The surface this binder covers is a sheet of neighbouring strands with a few loops at its edge. It offers greasy patches of valine, leucine and isoleucine, and between them several positively charged lysines. It belongs to a bacterial acyl dehydratase, and the binder is a nanobody, a single antibody domain that reaches its target mainly through three loops, CDR1, CDR2 and CDR3. Every structure and effect described here is a structural model's likely but unverified prediction, not a measurement.

Target, acyl dehydratase: MIDTEDNFDTLEIGMTASYSQTITDADIKSFAEISGDNNPVHIDDEFAADSQFGRRIAHGLLSSSFFSALFGTKIPGPGCVYVSQSLKFLRPIYLDDTVNASVTIKRIDKQKRRIFFNTVCTVKDKIMILGKAELYLPKKLTGGKKQDNYN
Starting nanobody: QVQLQESGGGLVQAGGSLRVSCAASGRPTYYYDMAWFRQAPGKEREFLAAMGTLDETHYGDSVRGRFTISRDYAKNSVDLQLDGLRPEDTAVYYCAARIAEYDTFEPSDFDYWGQGTQVTVSS

Structure prediction before any mutation:
Amino acid sequence: MIDTEDNFDTLEIGMTASYSQTITDADIKSFAEISGDNNPVHIDDEFAADSQFGRRIAHGLLSSSFFSALFGTKIPGPGCVYVSQSLKFLRPIYLDDTVNASVTIKRIDKQKRRIFFNTVCTVKDKIMILGKAELYLPKKLTGGKKQDNYN
Amino acid sequence: QVQLQESGGGLVQAGGSLRVSCAASGRPTYYYDMAWFRQAPGKEREFLAAMGTLDETHYGDSVRGRFTISRDYAKNSVDLQLDGLRPEDTAVYYCAARIAEYDTFEPSDFDYWGQGTQVTVSS
């Protein structure tokens, strides 16, 4: 049992973190390989050119995965557990678009240690993906060591 | 910080319709819970409608079925369609925004306010 510092208590409504990444051909192909999502609208130039999109588009979930990176590395931080996510895909994100992902704390449930976020992806200040997420930040326990500091 | 400006108020006959719009600047509306309130002379501000960040809607009892809230992503606005207007709907209509997702819709729950737009319903 250990935790000389409990980062949950530092969380405040309105806290925001962001991350930007340009979506490359290699990114799309890697995500297709890992996920098994080989829909040709993502990976085949000729198919995409003949589609309603006119060009290859990134998987919506590839871009949404950046929210998970923000949660695990920024707020609430390492050790958080993803509980739920709702998403709306408003506009396609194209190959070579630079995606800005941001997460903002909207509500904190201190009793259950749940944190509720607004999740947004934009490209050139246009909204592409909207969502809400619920995270859980457990207290860290390590055998026989320090505990939460209540003093 | 978000700044809010209402428009679309005016004079309308009873039974008529009007659309009021809340334009946001500084930060997009989809970062906030957005709401409409109104205030008649001598009365407290009354909650009318709200829209959460995933476009979920909430309505006050007095206006349910008559008023419709919507978000326009291109104009960065949140609009309130006012149908079946009555003289008792005469008031200043206010747009409000908040970051926190509270379970209530009290005026004190909202951090940012517009200046209001007058709606007058003649008999």

Residues are numbered sequentially along each chain, not by an antibody scheme. In the starting model, CDR1 lays Tyr30 and Tyr31 against the target's Val120, with Tyr30 also reaching Ile127 and Leu130. In CDR2, Leu54 lies on Leu130, Gly131 and Lys132, while Asp55 and Glu56 form salt bridges with Lys88 and Lys132. In CDR3, Glu101 pairs with Lys132 and bonds backbone to backbone with Lys106. This design is the first incumbent, the best so far, and each variant is compared with the incumbent of its moment.

What does Thr29→Ile do in CDR1, where the threonine has no steady contact with the target?

Prediction: computed binding goes down sharply, and the incumbent stays. The model no longer settles on a reliable placement, so there are no new contacts to read. Isoleucine is greasier than threonine, but the contacts don't explain so large a drop.

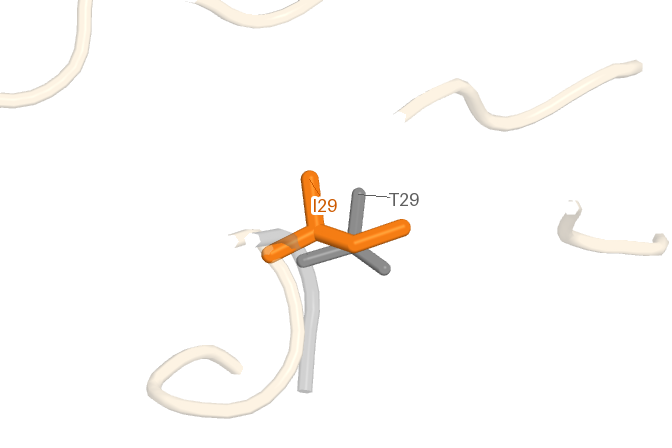
Thr29→Ile in close-up, with the old side chain gray and the new one orange; no residue of the target, which would be blue, is close enough to be drawn. In every panel, a dashed line is a polar contact in that particular model; the description keeps to bonds found in a majority of the models.

What if Tyr31→Arg in CDR1 is combined with Gly52→Val in CDR2? Tyr31 packs against the target's Val120 and its backbone bonds to Lys106; Gly52 has no steady contact.

Prediction: a sharp fall in computed binding leaves the incumbent in place. Neither new residue has a dependable position. Arginine probably suits this spot poorly because it brings positive charge near Lys106, though the valine may share the blame.

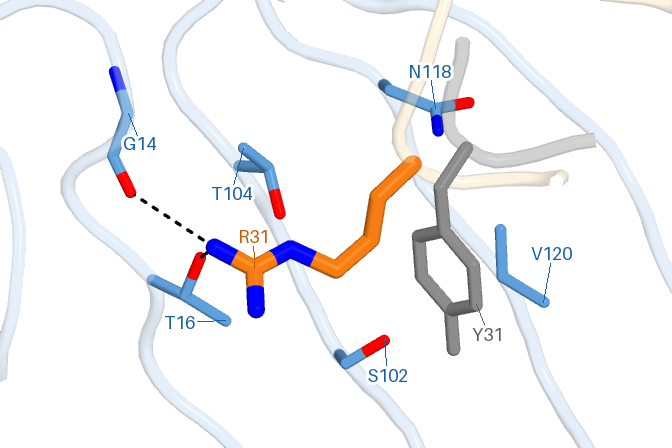
Tyr31→Arg, shown with the target's Ser102, Thr104, Asn118 and Val120.

Two CDR1 aromatics change next: Tyr30→Phe and Tyr32→Trp. Tyr30 packs on the target's Val120, Ile127 and Leu130, while Tyr32 only grazes Lys106. How does the pair fare?

Prediction: computed binding goes down, again by a large margin, and the incumbent is kept. The binding pose becomes uncertain. Phenylalanine keeps the ring but loses the polar hydroxyl, and tryptophan is bulkier; either change could matter, and this variant cannot separate them.

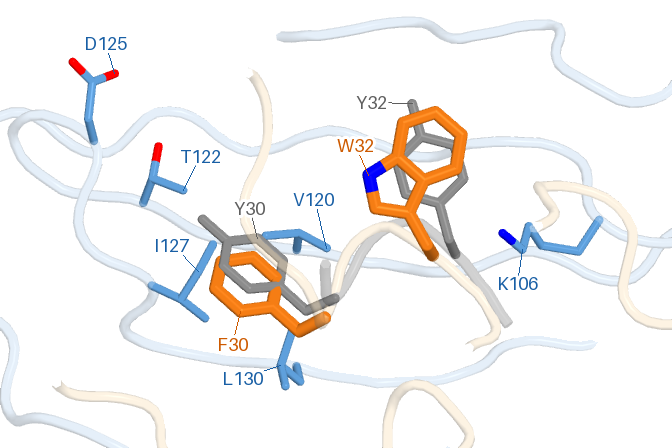
Tyr30→Phe and Tyr32→Trp beside the target's Lys106, Val120, Ile127 and Leu130.

At the start of CDR3, Arg98 makes only slight contact with the target's Lys106. What does Arg98→Ser change?

Prediction: computed binding goes up, and this variant becomes the incumbent. Ser98 now forms a backbone hydrogen bond to Lys106. A likely reason is that the substitution removes one positive charge from the neighbourhood of another.

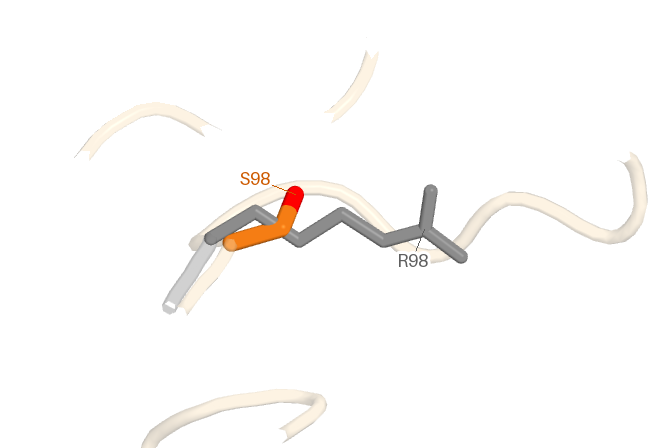
Arg98→Ser, with no target residue close enough to be drawn.

With Ser98 carried forward, Leu54→Met in CDR2 is joined by Glu106→Arg in CDR3. Leu54 packs on the target's Leu130, Gly131 and Lys132; the binder's Glu106 has no steady contact. Is the pair an improvement?

Prediction: yes, computed binding goes up, and both substitutions join the incumbent. Met54 keeps the old packing and extends it to Ser86 and Leu87, with its backbone bonded to Lys88. Methionine's long, flexible, greasy side chain plausibly suits this patch, but Arg106 still touches nothing steadily, and its share of the gain is unknown.

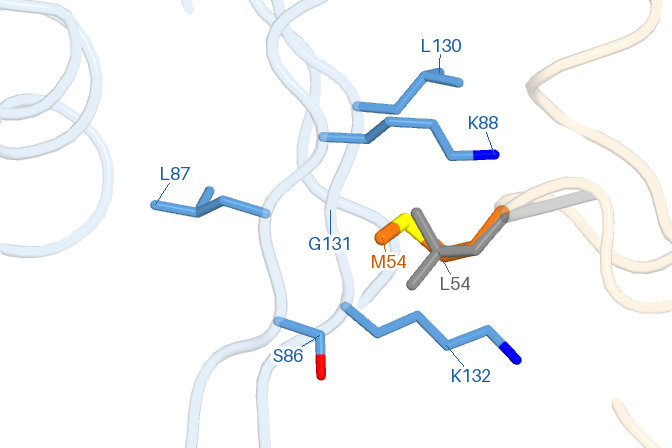
Leu54→Met against the target's Ser86, Leu87, Lys88, Leu130, Gly131 and Lys132.

What happens when Tyr31→Thr in CDR1 meets Ile99→Asp in CDR3? Both original residues bond to the target's Lys106 through their backbones, and Tyr31 also packs on Val120.

Prediction: computed binding drops a long way, so the incumbent is unchanged. Both backbone bonds to Lys106 survive, but the packing on Val120 is gone. Threonine is too small to replace an aromatic ring there, which may be part of the cause; the effect of Asp99 cannot be separated.

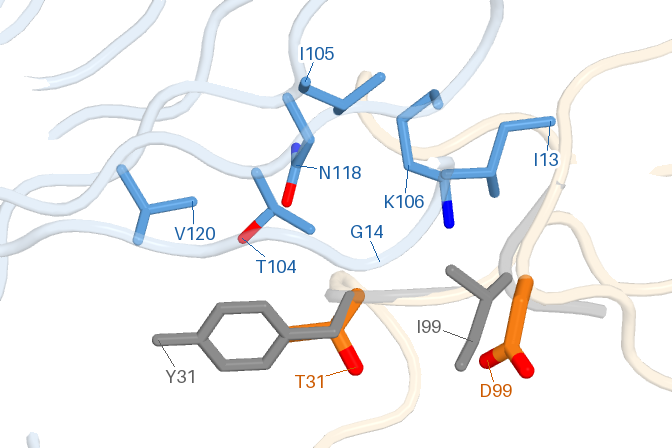
Tyr31→Thr and Ile99→Asp near the target's Ile13, Gly14, Lys106 and Val120.

Two acidic residues are altered together: Asp33→Trp in CDR1 and Glu56→Asp in CDR2. Asp33 lies at the fringe of the target's Lys106, and Glu56 holds a salt bridge with Lys132. Can the interface absorb this?

Prediction: it seems not. Computed binding goes down steeply, the incumbent remains, and neither residue is placed with confidence. Tryptophan discards a negative charge near a lysine, and aspartate is shorter than glutamate, so either change could weaken the charge pairing.

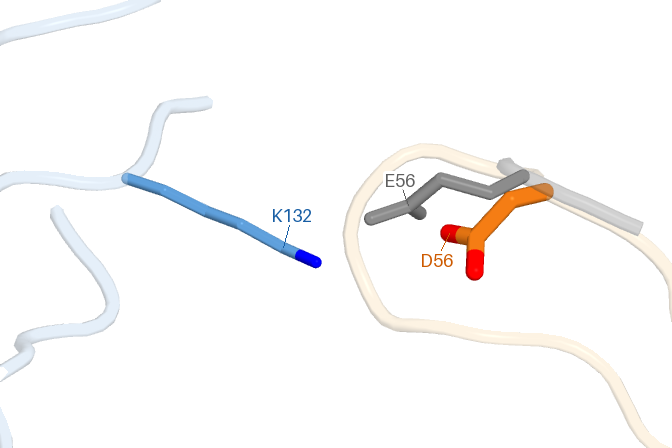
Glu56→Asp and the target's Lys132.

How does CDR2 respond to Thr53→Asp with Met54→Ser? Thr53 packs on the target's Asn118; Met54 covers Ser86, Leu87, Leu130, Gly131 and Lys132, and its backbone bonds to Lys88.

Prediction: computed binding goes down heavily, and the incumbent holds. The model gives no trustworthy arrangement for the altered loop. Serine is small and polar, a likely poor substitute for methionine's greasy cover, although the new charge at position 53 may also hurt.

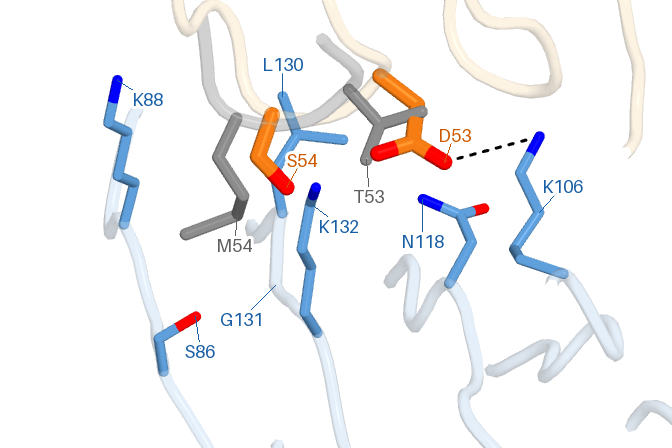
Thr53→Asp and Met54→Ser among the target's Lys88, Asn118, Leu130, Gly131 and Lys132.

Tyr30→Asn is tried alone. In the incumbent, Tyr30 packs on the target's Val120, Ile127 and Leu130, and its backbone bonds to Asn118. What does the ring contribute?

Prediction: computed binding goes down, plainly but less severely than in the variants that lose their pose, and Tyr30 stays in the incumbent. Asn30 keeps the backbone bond and the packing on Ile127 and Leu130, but loses Val120. Nearby, the binder's Pro28 gains Ile127 while Met54 loses Leu130. Asparagine is smaller and more polar, which probably makes it a weaker partner for this greasy patch.

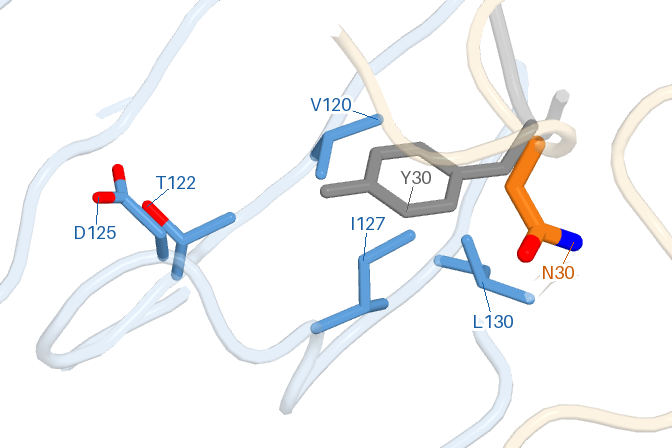
Tyr30→Asn with the target's Val120, Thr122, Ile127 and Leu130.

Could a larger ring and an acid work, as Tyr31→Trp with Met54→Glu? Tyr31 packs on the target's Val120 and bonds to Lys106 by its backbone; Met54 spreads over the patch from Ser86 to Lys132.

Prediction: computed binding goes down by a wide margin, and the incumbent stands. No reliable pose emerges. Glutamate puts a charge where methionine met Leu87 and Leu130, a plausible cost even with lysines nearby, but the tryptophan could be equally responsible.

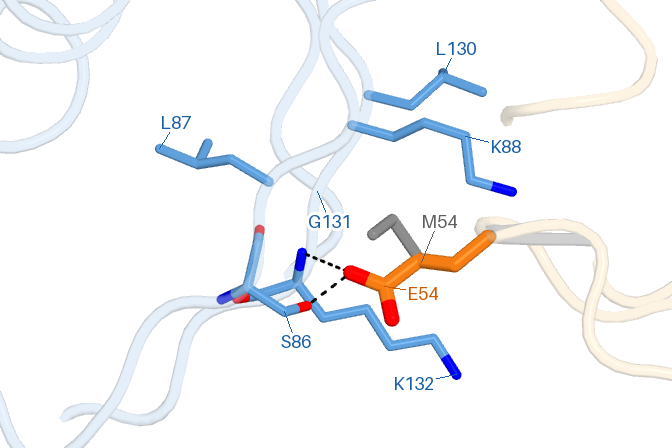
Met54→Glu over the target's Leu87, Lys88, Leu130, Gly131 and Lys132.

Arg27, at the edge of CDR1, lightly touches the target's Thr16 and Thr104. Does Arg27→Lys matter?

Prediction: hardly. Computed binding holds about level, and the incumbent keeps its arginine. Lys27 has no steady contact, but there was little to lose, and the positive charge is retained.

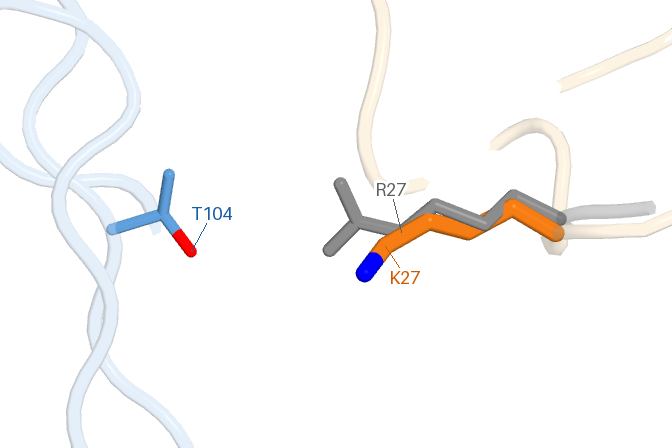
Arg27→Lys near the target's Thr104.

What follows from Tyr31→Arg in CDR1 together with Thr53→Gln in CDR2? Tyr31 packs on the target's Val120 with a backbone bond to Lys106, and Thr53 packs on Asn118.

Prediction: another large fall in computed binding, with no change to the incumbent. The model cannot place either new side chain dependably. Arginine again brings positive charge towards Lys106, a likely problem, while the longer glutamine may add its own.

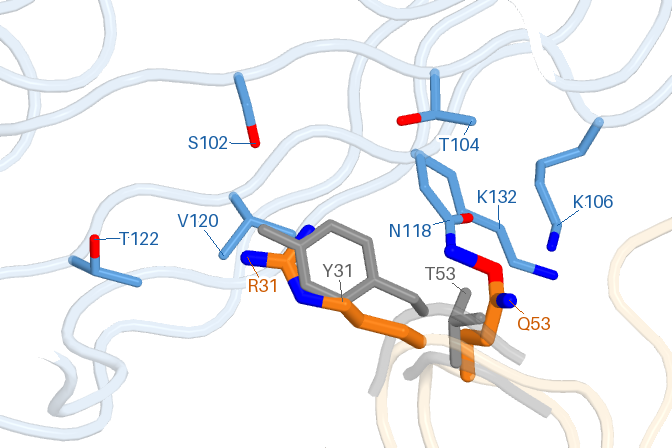
Tyr31→Arg and Thr53→Gln around the target's Lys106, Asn118, Val120 and Lys132.

Would a greasy but non-aromatic residue do at position 31? Tyr31→Leu is paired with Tyr32→Trp; Tyr31 packs on the target's Val120 and bonds to Lys106 through its backbone, which Tyr32 merely brushes.

Prediction: computed binding goes down greatly, and the incumbent is retained. Leu31 keeps the backbone bond but not the packing on Val120, and Trp32 brushes Lys106 just as tyrosine did. Losing the aromatic ring may contribute, yet the contacts account for only part of so large a drop.

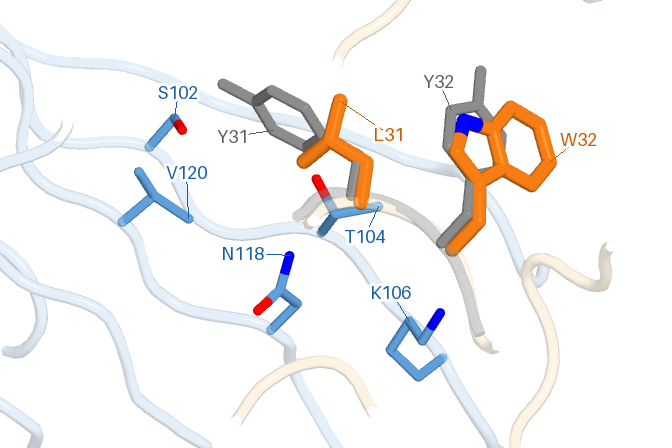
Tyr31→Leu and Tyr32→Trp with the target's Ser102, Lys106, Asn118 and Val120.

In CDR3, Ala100→Met accompanies Glu101→Tyr. Ala100 packs on the target's Ile13; Glu101 makes a salt bridge with Lys132 and a backbone-to-backbone bond with Lys106. What is the result?

Prediction: computed binding goes down severely, and the incumbent is untouched. The pose is no longer dependable. Tyrosine carries no negative charge to pair with Lys132, a probable loss, though the bulkier methionine is also a suspect.

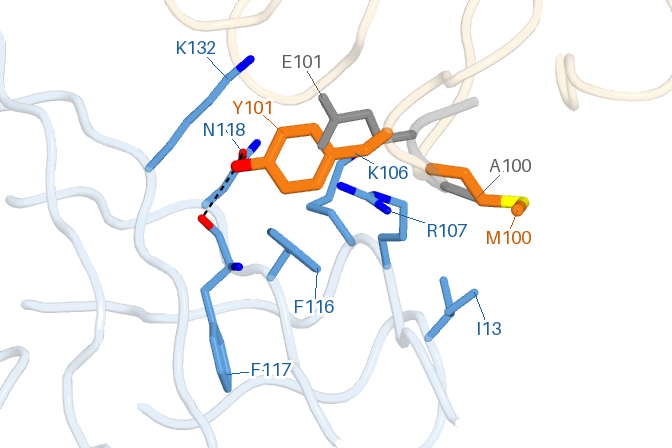
Ala100→Met and Glu101→Tyr near the target's Ile13, Lys106, Asn118 and Lys132.

Thr29→Ile returns, now on the current incumbent and with Asp55→Glu in CDR2. Thr29 has no steady contact; Asp55 holds a salt bridge with the target's Lys88. Does the combination behave differently?

Prediction: it does. Computed binding goes up, and both substitutions enter the incumbent. Glu55 keeps the salt bridge and also packs on Leu130, plausibly because its side chain is longer. Elsewhere, Tyr30 gains Thr122, while Tyr31 and Thr53 gain hydrogen bonds to Ser102 and Asn118; Tyr30 and Tyr73 lose their packing on Leu130. Ile29 still touches nothing steadily, so its role is unclear.

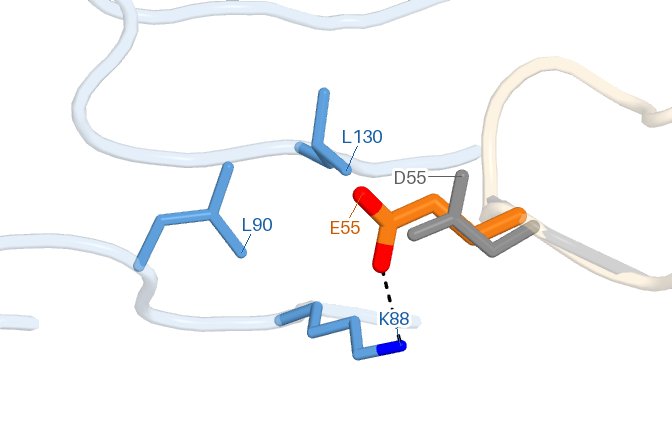
Asp55→Glu with the target's Lys88, Leu90 and Leu130.

This last variant is the overall best, with computed binding far above the starting design's. It carries Thr29→Ile, Leu54→Met, Asp55→Glu, Arg98→Ser and Glu106→Arg.

Final design: QVQLQESGGGLVQAGGSLRVSCAASGRPIYYYDMAWFRQAPGKEREFLAAMGTMEETHYGDSVRGRFTISRDYAKNSVDLQLDGLRPEDTAVYYCAASIAEYDTFRPSDFDYWGQGTQVTVSS

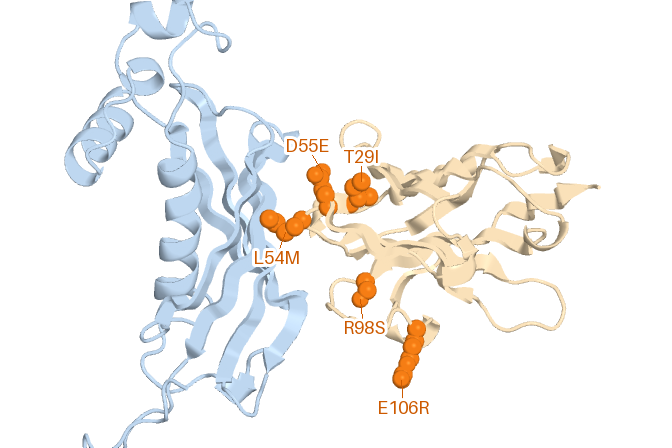
The whole final complex, with the target pale blue, the binder pale orange, and the side chains that differ from the start as orange spheres.

What does this target want from a binder? The predictions favor aromatic residues in CDR1. Tyr30 serves the greasy patch around Val120 and Ile127, and replacing it alone with asparagine costs computed binding. Tyr31 looks just as demanding: arginine, threonine, tryptophan and leucine all accompany large falls, though always beside a second substitution. In CDR2, position 54 favors a long, greasy side chain such as methionine, while serine and glutamate appear only in failing pairs. Acids suit the lysines: Glu55 faces Lys88, Glu56 and Glu101 face Lys132, and Asp33 pairs with Lys106 in the final model. In CDR3, a small, uncharged serine at position 98 is favored over arginine, the clearest single gain. The predictions advise against adding positive charge near Lys106, giving up acids that face lysines, or trading greasy cover for small polar groups. Position 27 seems forgiving, while position 29 calls for caution, since isoleucine fails alone on the starting design yet is accepted later in different company.